The starting design is a nanobody set against an Impact N-terminal domain-containing protein from Rhodobacterales. Every structure and outcome here is a computational prediction, and none comes from an assay.

Target: MRQLTGIVSDRGSKYAVSGGPAASREEVDAFLKDLKRDKKFAKATHNTWAVLLPDGTPLKGDDGEAGAGMVIVRMLERAELTGQLIVVTRWYGGKHLGGDRFRHVQTCVSEWLDSFAD

Starting nanobody: QVQLQESGGGLVQAGGSLKLSCTASGLTSGIVVMGWFRQIARKKREFVASIKKFSGRTNYLDSVKGRFIISRDDAKNTLYLQMNSLKPEDTAVYYCAAKGFSLERTSFSTPDYWGQGTQVTVSS

Computed backbone of the complex, before any changes:
């Protein structure tokens, strides 16, 4: 699991991104369970996730951040990256972010993807 | 796979400006870093500037910071290098370069793709 914390802080909301191998829905579920063994992640407002399976089939979960899973799917498709689950975690800060909530999801995924190239 | 084509090189007076372009074609969706290297005569190629595809973060050779500006136009698959306040020591062949995505940590010091180069000559 490659994890980046402190990626975004906006109007009290805080973001982290986690990612690693998952090639089936069963592996997705195992990854999410392992992530949520950390109480901070288990209590997060959203753990939005997506993966492209090895055959290119998208799987996603918004986890209450409607539409955010598709943002991750589109970025994985743009990167042509399969078999890597990405989870964008948000801790709600008490203020609505409007359209910025999707921009922050994009930022988290962008930083995770770029973290493999220095 | 990926082809890189530079343009915009030429002769310019010291203190002048020049803008280089690099158009990428082929399987460009897998590119995560693009940038510029230069080869001063009788020296190794040296890094000049880079831009990351997803975040847009830039990095510069110290001697060009504040004078050179790297940018991208994603719609045109084109990378730019705006070179201002040019000095004779900036005289070099400038190469566009790109790095593909890899799950292993890699460095832009070893790009996967190179252009043919464009000559920039700065006269005193």

Residues are numbered sequentially along each chain, not by an antibody scheme. The binder sits mainly on the target's last helix and acidic tail, S110 to D118, and on a neighbouring stretch, R78 to L81. CDR2 lies against the helix, while CDR3 gathers around the target's F116.

## Position 54

The first variant changes F to W at position 54 in CDR2 and is predicted to bind better than the start. W54 keeps the packing on the target's A79, S110, L113 and D114 and adds R78, while its backbone hydrogen bond moves from S110 to D114. The larger ring probably spans the two helices more fully. This variant becomes the parent.

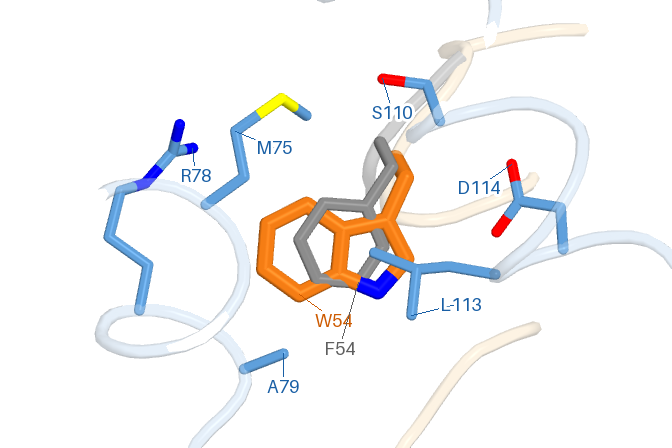
F to W at binder position 54, old side chain gray and new orange, with target residues including R78, A79 and L113 in blue. Dashes in these pictures mark polar contacts in a single prediction; only those that persist from model to model count as bonds in the text.

## Positions 55 and 102

My guess from the modelling is that S to P at position 55, with S to T at 102, weakens binding sharply. No reliable pose emerges. In the parent, S55 hydrogen-bonds to the target's D114 through backbone and side chain, whereas S102 only grazes F116. Proline lacks both the amide hydrogen and the hydroxyl, making it the likelier, though untested, cause.

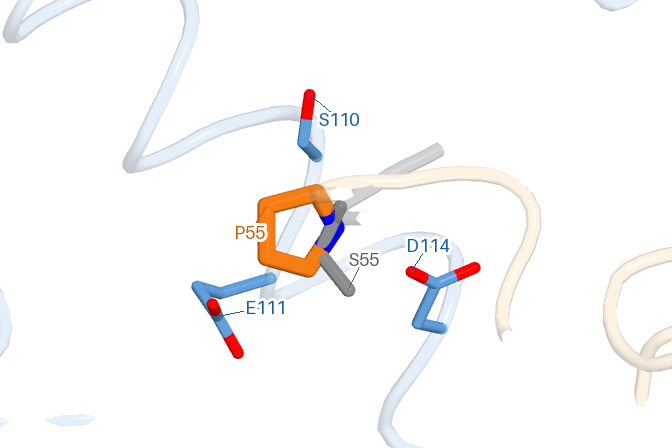
S to P at position 55, overlaid on the parent's pose, near the target's S110, E111 and D114.

## Position 33

Once V to W at position 33 is introduced in CDR1, the predicted interaction stays about the same. W33 packs on the target's A117, which valine only brushed. The binder's K52 trades its hydrogen bond to A117 for a salt bridge with D118, and its T106 loses hydrogen bonds to F116. Gains and losses seem to cancel, and the parent stays.

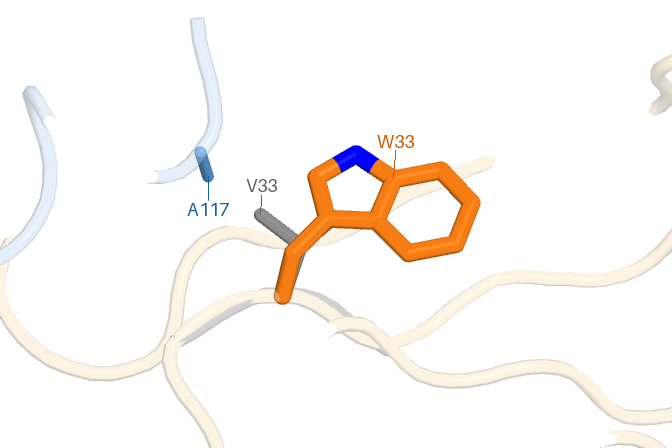
V to W at position 33, beside the target's A117.

## Positions 54 and 102

With W to Y at position 54 and S to G at 102, the modelled interaction weakens. Y54 no longer reaches the target's R78 and A79, and the binder's L103 leaves Q84. G102 stays as marginal as serine was. I suspect the smaller ring, though glycine could also loosen CDR3.

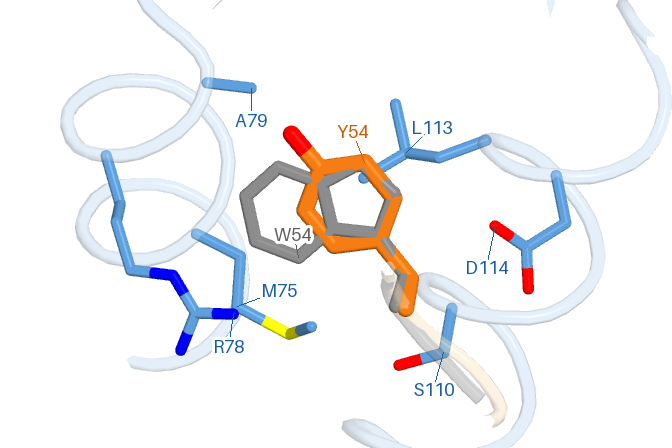
W to Y at position 54, among target residues including R78, A79 and L113.

## Position 106

Changing T to S at position 106 in CDR3 leaves predicted binding essentially intact. Serine keeps the same hydrogen bonds to the backbone of the target's F116 and D118, so the threonine methyl seems dispensable. The parent is retained.

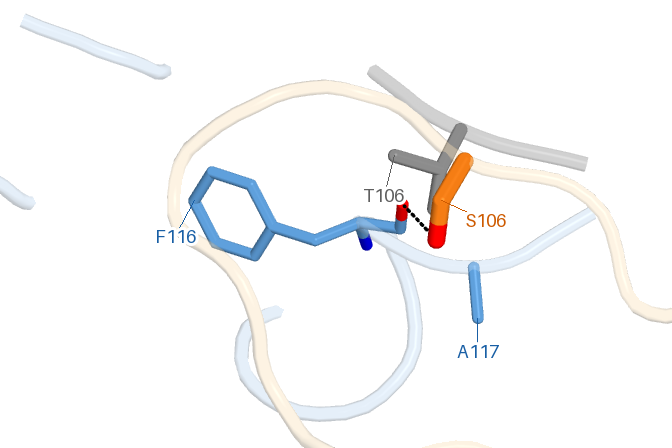
T to S at position 106, next to the target's F116 and A117.

## Position 52

Against the parent, K to M at position 52 in CDR2 is predicted to bind worse. Methionine still packs on the target's D114 but loses the hydrogen bond to the A117 backbone, and the binder's T106 lets go of D118. A new salt bridge from the binder's R57 to D118 does not compensate. This acidic tail appears to favor lysine's charged tip.

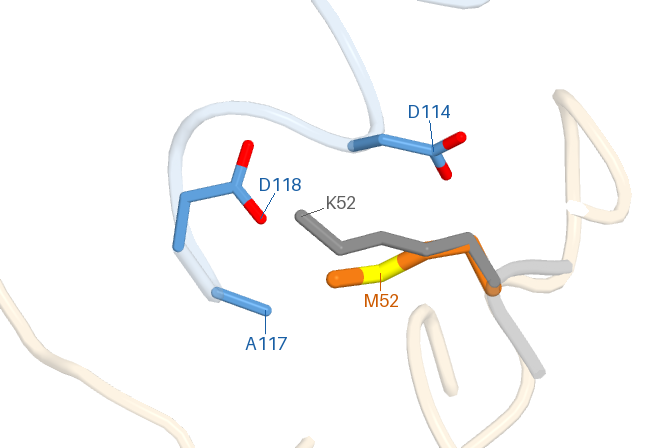
K to M at position 52, facing the target's D114, A117 and D118.

## Positions 30 and 106

I expect G to N at position 30, with T to G at 106, to strengthen binding. Neither residue at 30 makes a steady target contact. G106 gives up the side-chain hydrogen bond to the target's F116 but keeps the backbone pairing with F116 and D118, and the binder's S29 stops packing on E80. These contacts don't explain the gain, and neither edit can be credited alone. Both pass into the new parent.

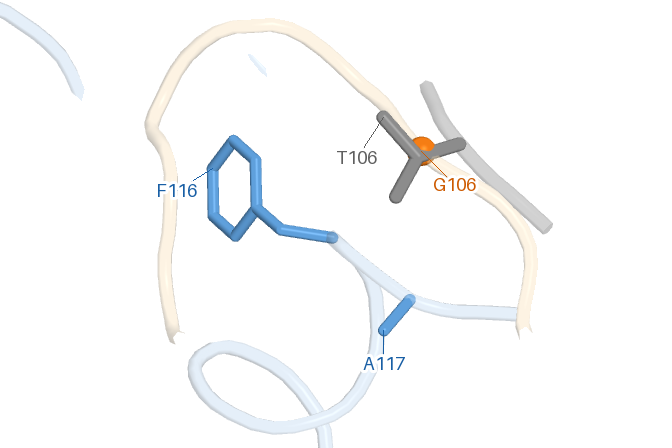
T to G at position 106, alongside the target's F116 and A117.

## Positions 101 and 103

When F to V at position 101 and L to I at 103 enter CDR3, the computed interaction weakens. F101 packs on the target's L81, L113 and F116, but valine reaches only F116. I103 loses leucine's hold on Q84 and F116. Both replacements branch close to the backbone and probably lack the reach for this largely hydrophobic patch.

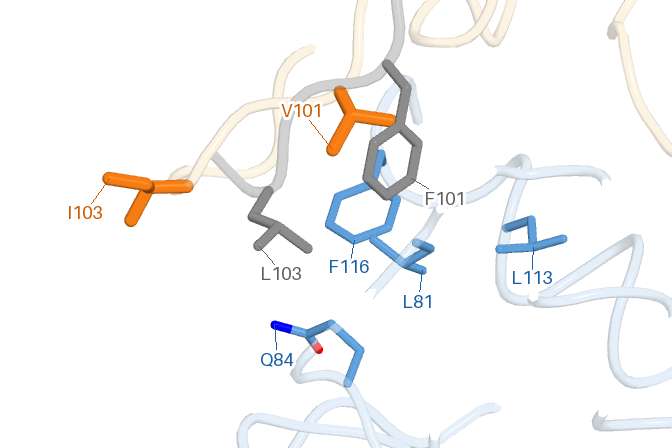
F to V at position 101 and L to I at 103, against the target's L81, Q84, L113 and F116.

## Positions 55 and 104

In the variant with S to T at position 55 and E to K at 104, the predicted interaction is stronger. T55 preserves serine's hydrogen bonds to the target's D114 and adds packing on S110, E111 and D114, while the binder's W54 now reaches M75. K104, like the glutamate, only skims F116. A snugger CDR2 could explain the gain, but so could added positive charge near an acidic surface. Both edits carry forward.

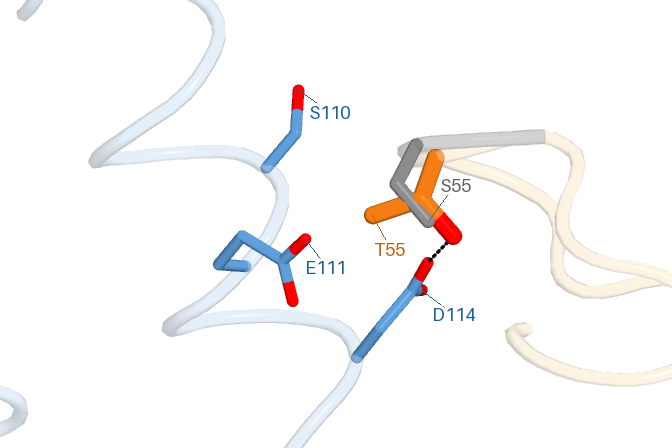
S to T at position 55, against the target's S110, E111 and D114.

## Positions 101 and 105

Pairing F to I at position 101 with R to S at 105 diminishes predicted binding. I101 keeps the target's L81 and F116 but loses L113. S105 removes a like-charge approach to the target's R2, yet also forfeits arginine's packing on F116, and the binder's L103 slips off Q84. Lost packing plausibly outweighs any electrostatic relief.

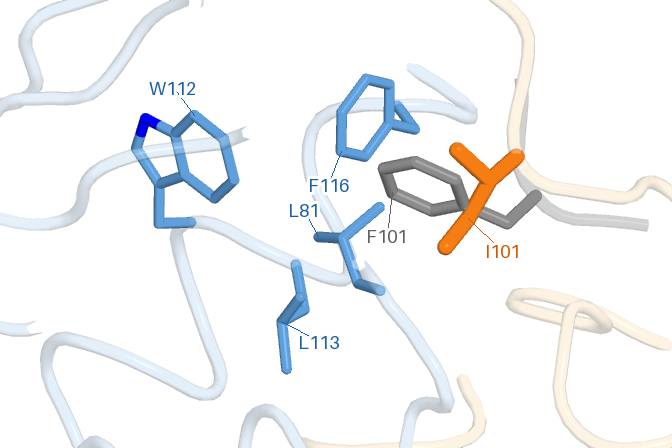
F to I at position 101, near the target's L81, W112, L113 and F116.

## Positions 52 and 107

Compared with the parent, K to E at position 52 plus S to H at 107 is predicted to bind far worse. E52 puts a negative charge beside the target's D114 and loses the hydrogen bond to A117. H107 packs on A117, where serine only brushed D118, and the binder's F101 comes off F116. Repulsion at 52 would fit the methionine result, although histidine may contribute.

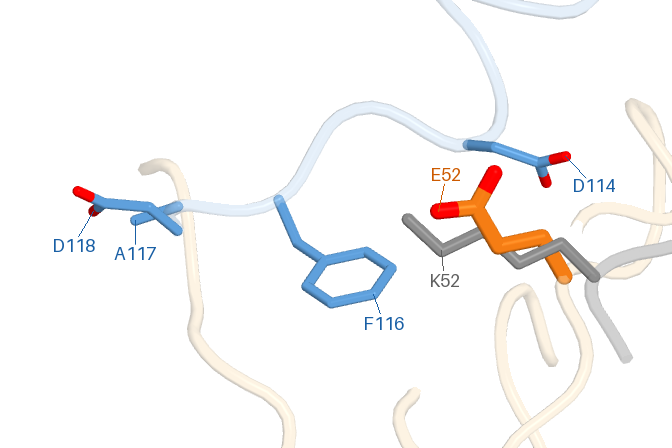
K to E at position 52, by the target's D114, F116, A117 and D118.

## Position 54

My reading of the prediction is that W to N at position 54 greatly weakens binding. Asparagine adds a hydrogen bond to the target's D114 but abandons M75, R78 and A79. Broad packing across both helices seems worth much more here than an extra polar contact.

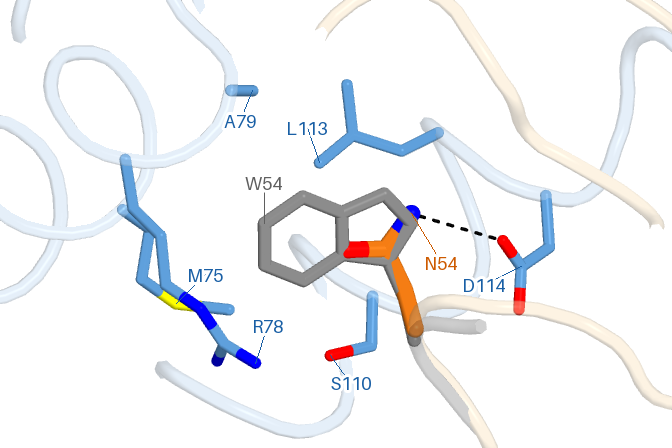
W to N at position 54, with target residues including M75, R78, A79 and D114.

## Positions 29 and 54

Once S to Y at position 29 and W to R at 54 are introduced, predicted binding falls steeply. The complex has no dependable pose, so new contacts cannot be read. S29 sits at the fringe, by the target's A79 and E80. Losing the broad tryptophan ring is the likelier cause, though a bulky Y29 may also interfere.

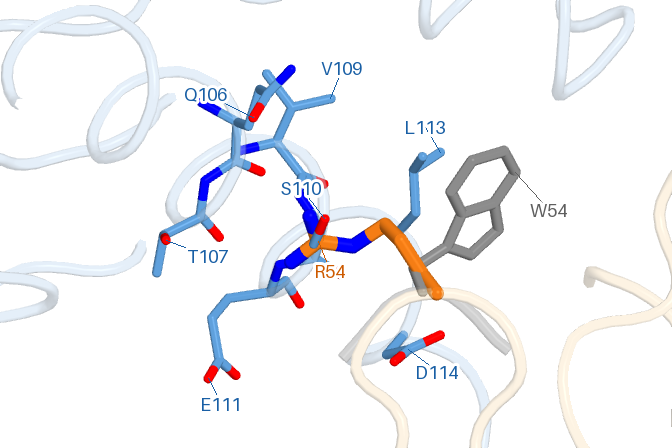
W to R at position 54, overlaid on the parent's pose, near target residues including S110, L113 and D114.

## Position 57

In the variant with R to D at position 57 in CDR2, the modelled interaction is much weaker. The salt bridge with the target's E111 becomes a meeting of like charges, and the binder's W54 loses M75. Charge reversal is the natural explanation.

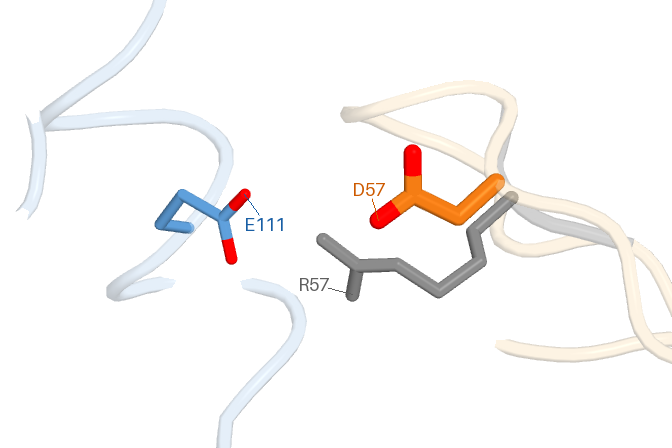
R to D at position 57, opposite the target's E111.

## Position 32

Changing V to I at position 32 in CDR1 enhances predicted binding. Valine lightly touches the target's D114 and A117, and isoleucine extends that faint contact to L113. It may fill space slightly better, but such glancing contacts hardly explain the gain. The edit is kept.

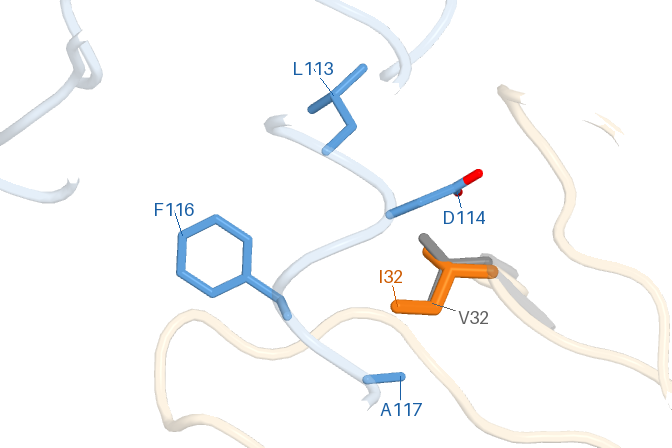
V to I at position 32, near the target's L113, D114, F116 and A117.

## What the target wants

The best design is this last variant, carrying N30, I32, W54, T55, K104 and G106. It has a confidently modelled interface and is predicted to bind far better than the start.

Final nanobody: QVQLQESGGGLVQAGGSLKLSCTASGLTSNIIVMGWFRQIARKKREFVASIKKWTGRTNYLDSVKGRFIISRDDAKNTLYLQMNSLKPEDTAVYYCAAKGFSLKRGSFSTPDYWGQGTQVTVSS

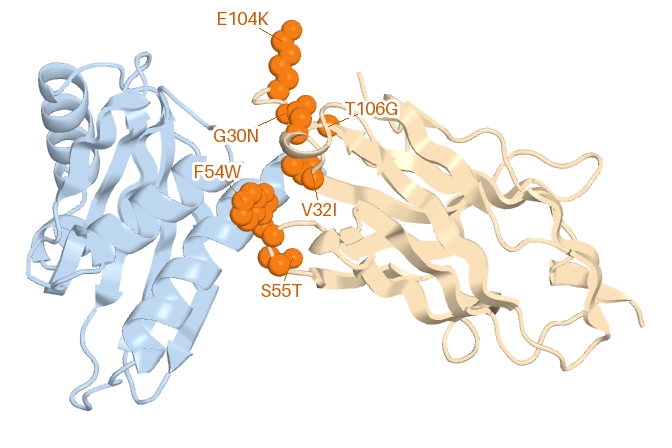
The final complex, target pale blue and binder pale orange, with side chains that differ from the start as orange spheres.

The predictions favor a large aromatic at binder position 54, tryptophan above the others tried, bridging the target's two helices. They favor positive charges at 52 and 57, facing the target's D114, D118 and E111, and a small hydroxyl side chain at 55 to hydrogen-bond with D114. In CDR3, they favor keeping F101 and L103 around the target's F116. Position 106 pairs through its backbone and tolerates small residues, and isoleucine is preferred to valine at 32.

They argue against acidic residues at 52 or 57 and a small polar residue at 54. On evidence from paired edits only, they also disfavor proline at 55, arginine at 54, and trimming the CDR3 side chains that cover the target's F116.